An exposed phenylalanine sat on a sheet of strands in our target, a PPC domain-containing protein from Amygdaloideae, and both helices of a 64-residue minibinder leaned against it. The structures here were computed, and every effect on binding was inferred by calculation, not seen in an experiment.

The target: MSTEGDPDPDAPTNTIPGASSSAASRPRGRPRGAKSKPKPPIIITQDTPNALTSHIFEVSSGSDIVDSVKTYATRRGRGVCVLSGSGAVTNVNLRQPATAVLPLGSSSPVMAMHGRFEILSLTGTCLPPPAPPEASGLALFLAGGQGQIVGGSVVGPLRASGPVILIVVSFANAACDRLPLEEEE

The starting binder: NKQKLIIQLPHALINMLDIYKAKKILKIAKGPASRKFVEAHLEDFERKLKRTLKQVKRTWRELQ

This is the structural model for those sequences.
Amino acid sequence: MSTEGDPDPDAPTNTIPGASSSAASRPRGRPRGAKSKPKPPIIITQDTPNALTSHIFEVSSGSDIVDSVKTYATRRGRGVCVLSGSGAVTNVNLRQPATAVLPLGSSSPVMAMHGRFEILSLTGTCLPPPAPPEASGLALFLAGGQGQIVGGSVVGPLRASGPVILIVVSFANAACDRLPLEEEE
Amino acid sequence: NKQKLIIQLPHALINMLDIYKAKKILKIAKGPASRKFVEAHLEDFERKLKRTLKQVKRTWRELQ
Repeated sequence: MSTEGDPDPDAPTNTIPGASSSAASRPRGRPRGAKSKPKPPIIITQDTPNALTSHIFEVSSGSDIVDSVKTYATRRGRGVCVLSGSGAVTNVNLRQPATAVLPLGSSSPVMAMHGRFEILSLTGTCLPPPAPPEASGLALFLAGGQGQIVGGSVVGPLRASGPVILIVVSFANAACDRLPLEEEE
Repeated sequence: NKQKLIIQLPHALINMLDIYKAKKILKIAKGPASRKFVEAHLEDFERKLKRTLKQVKRTWRELQ
């Protein structure tokens, strides 16, 4: 049974970590395995075009973080997950979950936060079309005065006050591959 | 179909990260008001994760 012979079994098994900055990772502890390989039919050879790629974004002061991430995702046709954000934002609107009973008594689920706040946590997804808009969203926690914590889902623009650094990963349809690789350990 | 998973899986991953980060923030929250606030969001993230995982499981079965 001659499968497609000698695919590179040393395929860089891990150039996927979105950074692909594994510059020193030469394939060296990885012998090609033996000479004969009764391999199953399909080898996922390289998912590099569809692999996760990490990036560090800087969003300039005054710019809208939501729009910046959305523009990136749309231009690249890739989904983006924001894993981390650091810096400060100003004049944020935050949607509260239904279980967050606020003493406000108003039925408005959106809190307008005036002024400048430091980011404690920023996470979320941004999916390009054809995903529906509601499939994208950012969750944010902020440091308020006197050690208070405020947070919610971002509604409308999220303006950077000073530079904001995001750590993001982008991804495509990598999950569409079959992984038939039968291996023997 | 497969396009549903492309949306659902990243949401599941982000929901897990949301939970992790909310739990860390809860440990540094000062005062009962801040703790209640973070706890409410943590509950919401946990609810969203359960929903998303159910959707993933359903979508996966439909692909079989």

That phenylalanine was the target's Phe141. Throughout, changed residues belong to the binder, and the partners they touched belong to the target.

The first mutant had threonine in place of Ile6, valine for Ile7, methionine for Ala29 and alanine for Glu43. The isoleucines had rested on Asn173 and Leu127, respectively, while Ala29 grazed Ile149 and Glu43 grazed Thr99. Predicted affinity decreased sharply. No reliable pose emerged, and trimming both isoleucines may have contributed.

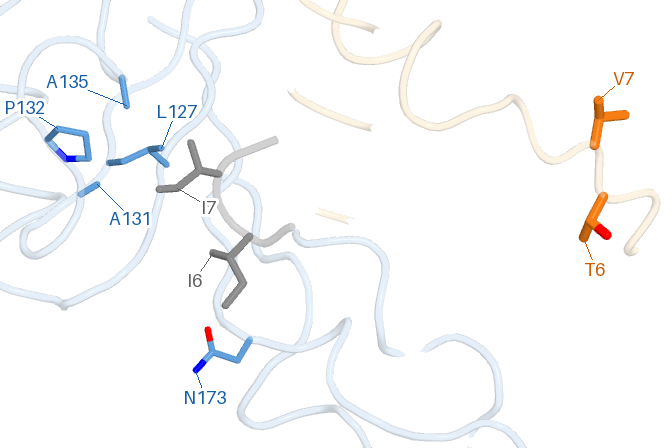
Thr6 and Val7 overlaid on the earlier pose near Asn173 and Leu127, with old side chains gray, new ones orange and target residues blue. In every panel, a dashed line is a polar contact in that particular model; the discussion ignores those that don't recur across predictions.

Next came valine in place of Ile6, asparagine for His11, arginine for Ser34 and methionine for Glu43. His11 had hydrogen-bonded to Thr125 and the Ala135 backbone, and Ser34 to the Ile149 backbone. This was expected to reduce affinity greatly. The placement became uncertain, perhaps because both helices had anchors disturbed.

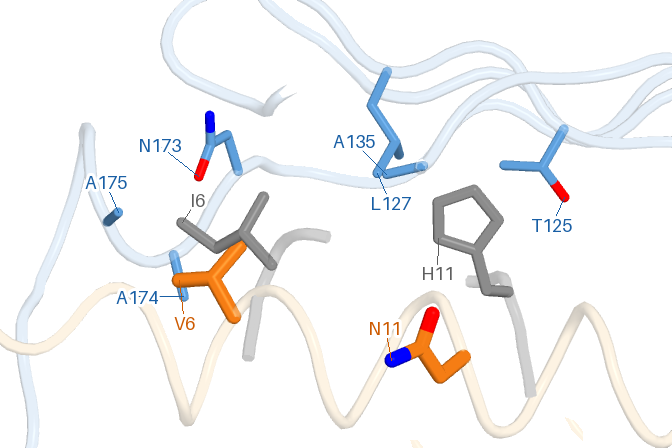
Val6 and Asn11 near Asn173, Thr125 and Ala135.

Serine in place of Ala40 altered a residue that touched Ala100 and hydrogen-bonded through its backbone to Thr99. Predicted affinity was lower, and the pose was unreliable. Serine has the same backbone, so the contacts offered no clear explanation.

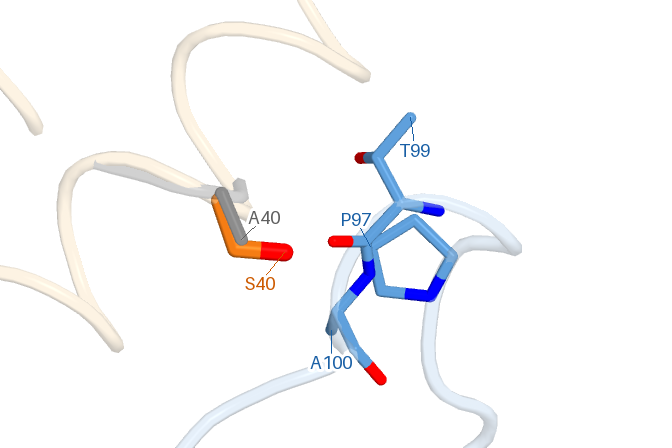
Ser40 overlaid on the earlier pose near Thr99 and Ala100.

Then we had arginine in place of Lys21, which lay against Thr123 and hydrogen-bonded to the Leu83 backbone. Predicted affinity was essentially unchanged. Arginine kept the bond but not the packing, suggesting that either long, positive side chain could reach that backbone.

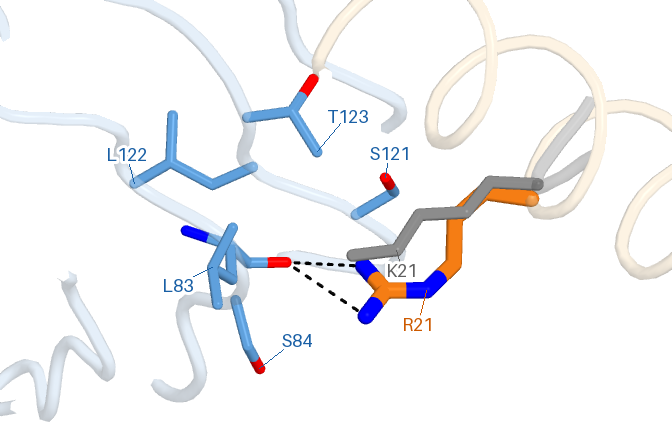
Arg21 beside Leu83 and Thr123.

Another mutant put leucine in place of Ala29, a loop residue that only brushed Ile149. The change was computed to be highly unfavorable, leaving no dependable pose. Perhaps the loop had little room for leucine or, earlier, methionine.

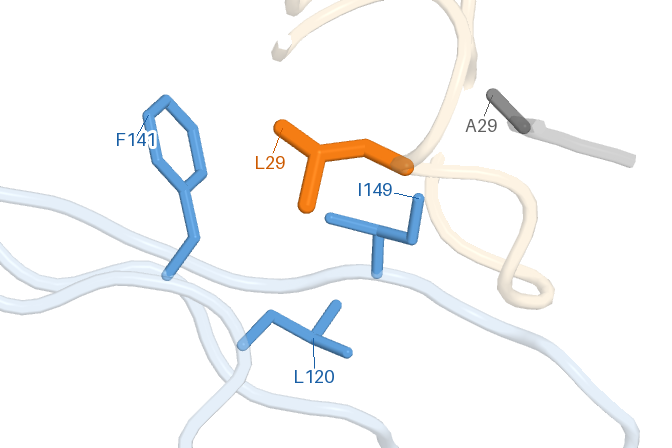
Leu29 overlaid on the earlier pose near Ile149.

Valine in place of His11 came with leucine for Lys21, isoleucine for Ala22 and tyrosine for Phe37. Ala22 had touched Phe141, and Phe37 had covered Gln96, Val150 and Gly151. The set was predicted to weaken binding severely. Docking was uncertain, and one possible cause was that valine and leucine could not make the old side-chain hydrogen bonds.

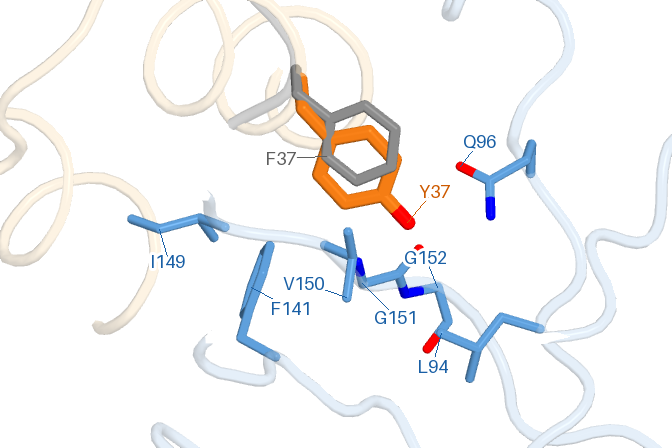
Tyr37 overlaid on the earlier pose near Gln96, Val150 and Gly151.

Asparagine in place of Ala22 and glutamate for Phe45 altered two neighbors of Phe141, the latter also touching Ala139. Predicted affinity fell steeply, and no convincing complex formed. Polar groups probably suited this greasy patch poorly.

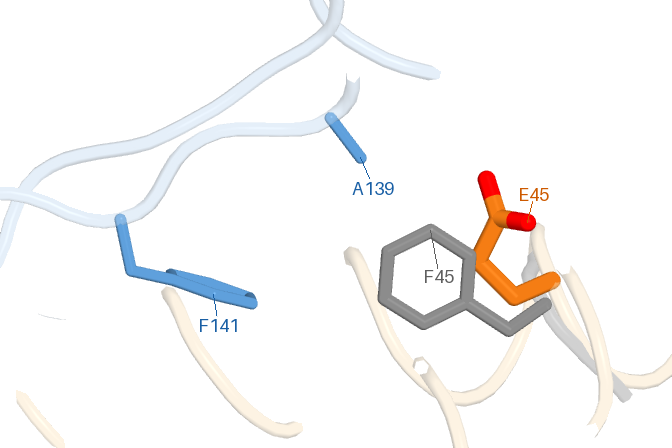
Glu45 overlaid on the earlier pose near Ala139 and Phe141.

The next mutant combined isoleucine in place of Leu9, tryptophan for Ala22, asparagine for His41 and valine for Glu43. Leu9 had no steady partner, whereas His41 touched Pro97 and Phe141 and hydrogen-bonded to Gln96 and the Gly151 backbone. Predicted affinity was far lower. The pose was unresolved, possibly because tryptophan crowded Phe141, though no change was isolated.

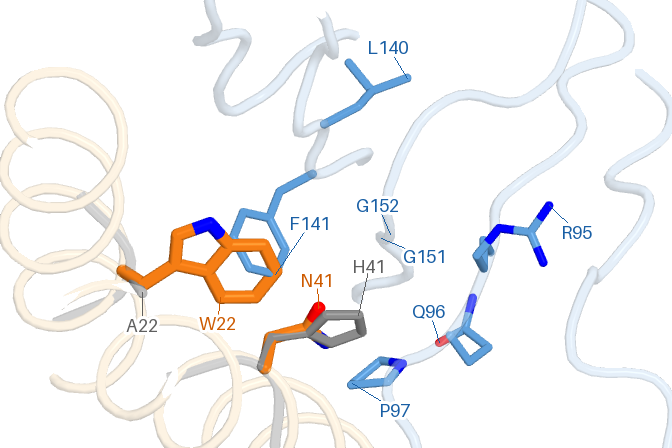
Asn41 and Trp22 overlaid on the earlier pose near Gln96, Gly151 and Phe141.

Valine in place of Ile7 returned, with alanine for Lys21, tryptophan for Ser34 and isoleucine for Asp44, which had leaned on Pro97. Together they were expected to reduce affinity drastically. No firm placement was found, and removing the side chains that bonded to the Leu83 and Ile149 backbones may have mattered.

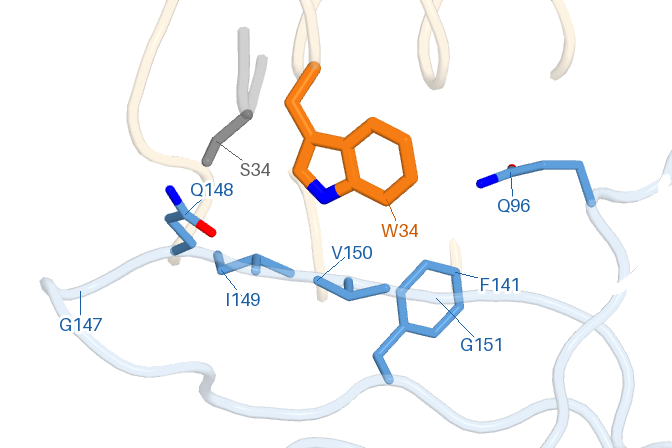
Trp34 near Ile149.

Then came leucine in place of Ile6, tyrosine for Ile14, isoleucine for Leu17 and threonine for Ile25. Ile14 had covered Cys81, Gly124 and Thr125; Leu17 touched Leu83 and Thr123; Ile25 touched Phe141 and Ile149. Predicted affinity decreased greatly, with no trustworthy pose. Reshaping so much of the first helix's nonpolar face probably spoiled its fit.

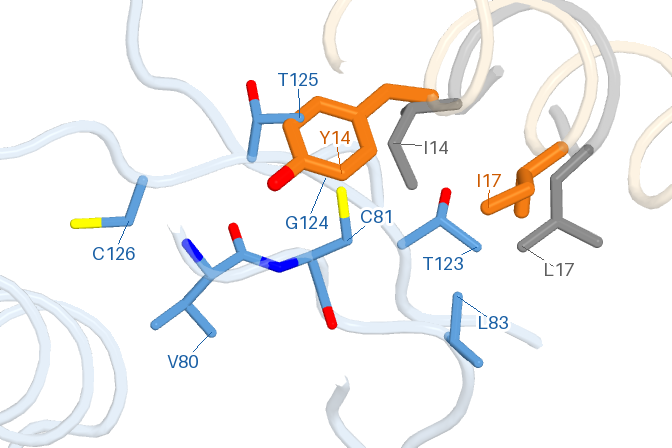
Tyr14 and Ile17 overlaid on the earlier pose near Cys81, Leu83 and Thr123.

Asparagine in place of Phe37 altered the residue lying over Gln96, Val150 and Gly151. This was predicted to strengthen binding greatly, and the mutant became the working design. Asn37 still touched Val150, and it hydrogen-bonded to Gln96 and the Gly151 backbone. Nearby, the binder's Val38 moved from Ile149 to Phe141. A small amide apparently satisfied polar groups that an aromatic ring could only cover.

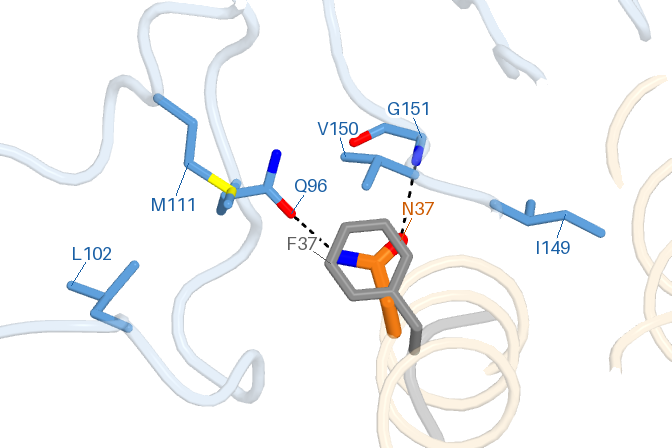
Asn37 beside Gln96, Val150 and Gly151.

Onto that went aspartate in place of Ser34, isoleucine for Ala40, glutamine for Glu43 and serine for Arg47. Ser34 had held Ile149, Ala40 touched Ala100, and the other two skimmed Thr99. The combination was computed to be strongly unfavorable. Asp34 and Ile40 kept their partners, but the binder's Asn37 lost both hydrogen bonds, a likely source of the decline.

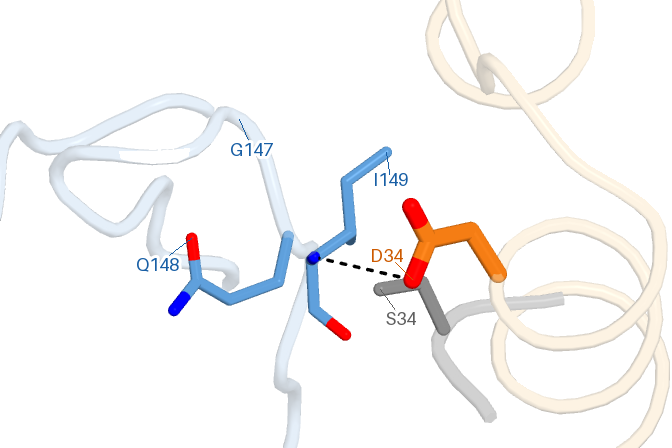
Asp34 beside Ile149.

Asparagine in place of His41 was tried again, now with alanine for Lys36, lysine for Glu39 and isoleucine for Leu63. Only His41 had steady partners, including Gln96, Pro97, Phe141 and Gly151. Predicted affinity increased, and all four changes entered the working design. Asn41 gave up Gln96 but kept Pro97, Phe141 and the Gly151 backbone bond, while the others still made no steady contact. The contacts did not explain the gain.

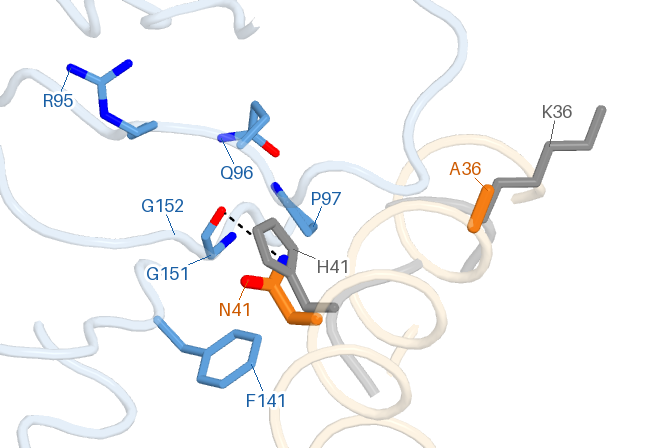
Asn41 and Ala36, with the target's Gln96, Pro97, Phe141 and Gly151.

Lysine in place of Gln55 changed a position with no lasting partner. Predicted affinity stayed about level, and the change was not kept. Lys55 touched Pro180 and Leu181 and hydrogen-bonded to the Pro180 backbone, but the target's tail may have been too mobile to offer much.

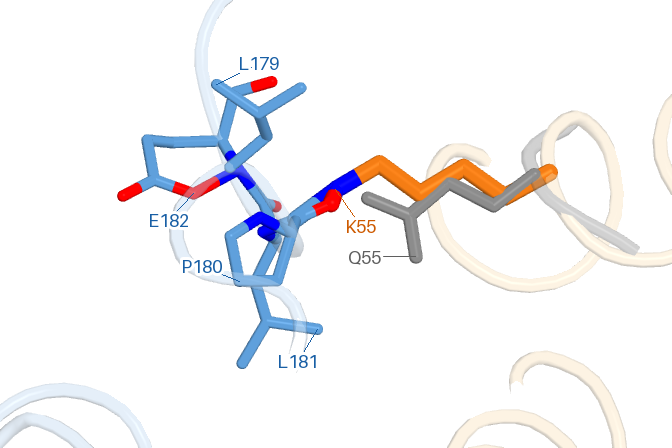
Lys55 beside Pro180 and Leu181.

Glutamine in place of His11 was paired with leucine for Asn15. His11 now lay against Thr125 and Leu127 and bonded to the Ala135 backbone, while Asn15 had no steady contact. The pair was expected to enhance affinity, and both joined the working design. Gln11 kept only the backbone bond, and Leu15 found no regular partner. The pose shifted, bringing the binder's Ile6 onto Asn173 and Ile7 onto Leu127 and Ala131. That reseating might explain the gain, though neither change was tested alone.

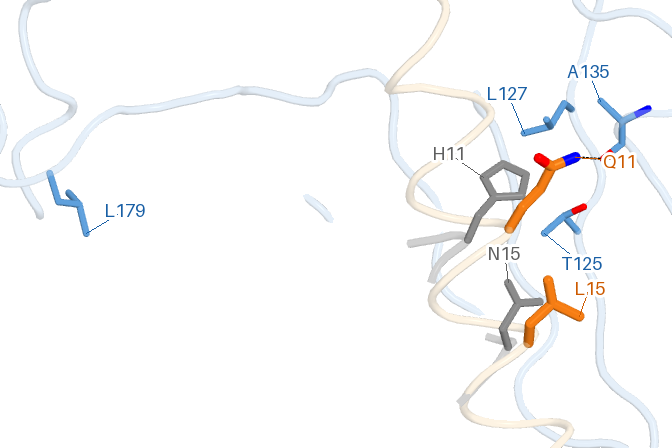
Gln11 and Leu15, with the target's Thr125, Leu127 and Ala135.

Another mutant carried valine in place of Gln3, leucine for Ile14, aspartate for Ala40 and tyrosine for Arg47. Gln3 had no steady partner, Ile14 covered Cys81, Gly124 and Thr125, Ala40 grazed Pro97, and Arg47 grazed Ala98 and Thr99. Predicted affinity was lower. Leu14 kept the same partners, but the binder's Trp60 left Cys176 and its Gln64 lost a hydrogen bond to Arg178, so the second helix's end may have loosened.

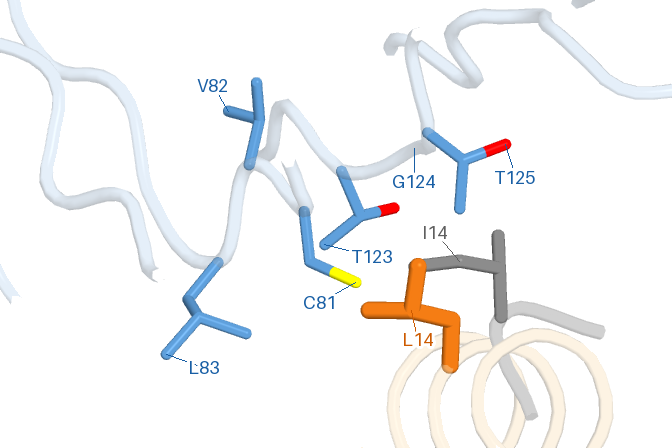
Leu14 against Cys81, Gly124 and Thr125.

The best design therefore carried Gln11, Leu15, Ala36, Asn37, Lys39, Asn41 and Ile63, and its predicted affinity was far higher than at the start.

Its sequence: NKQKLIIQLPQALILMLDIYKAKKILKIAKGPASRANVKANLEDFERKLKRTLKQVKRTWREIQ

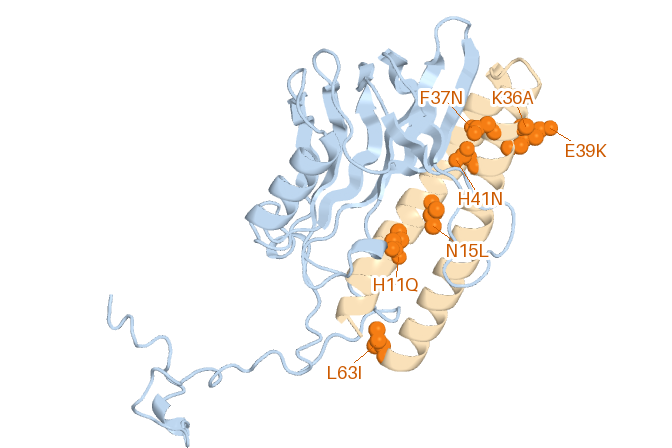
The final complex, target pale blue and binder pale orange, with changed side chains as orange spheres.

So what did this target want? The predictions favored nonpolar binder residues along the sheet: Ile14 and Leu17 over the target's Cys81 and Leu83, and Ala22, Ile25, Val38 and Phe45 around its Phe141, with Ile6 and Ile7 on neighboring loops. Most clearly, they favored a small amide at binder position 37, bonding to the target's Gln96 and Gly151. The best model also used the binder's Gln11, Lys21, Ser34 and Asn41 to hydrogen-bond to the target's backbone, and its Asp18 to reach the target's Thr123.

The predictions argued against leucine at binder position 29, serine at 40 and an aromatic ring at 37. More tentatively, because those changes came in groups, they disfavored bulk at 22 and 34, and polar residues against the target's Phe141 from positions 22, 25 and 45.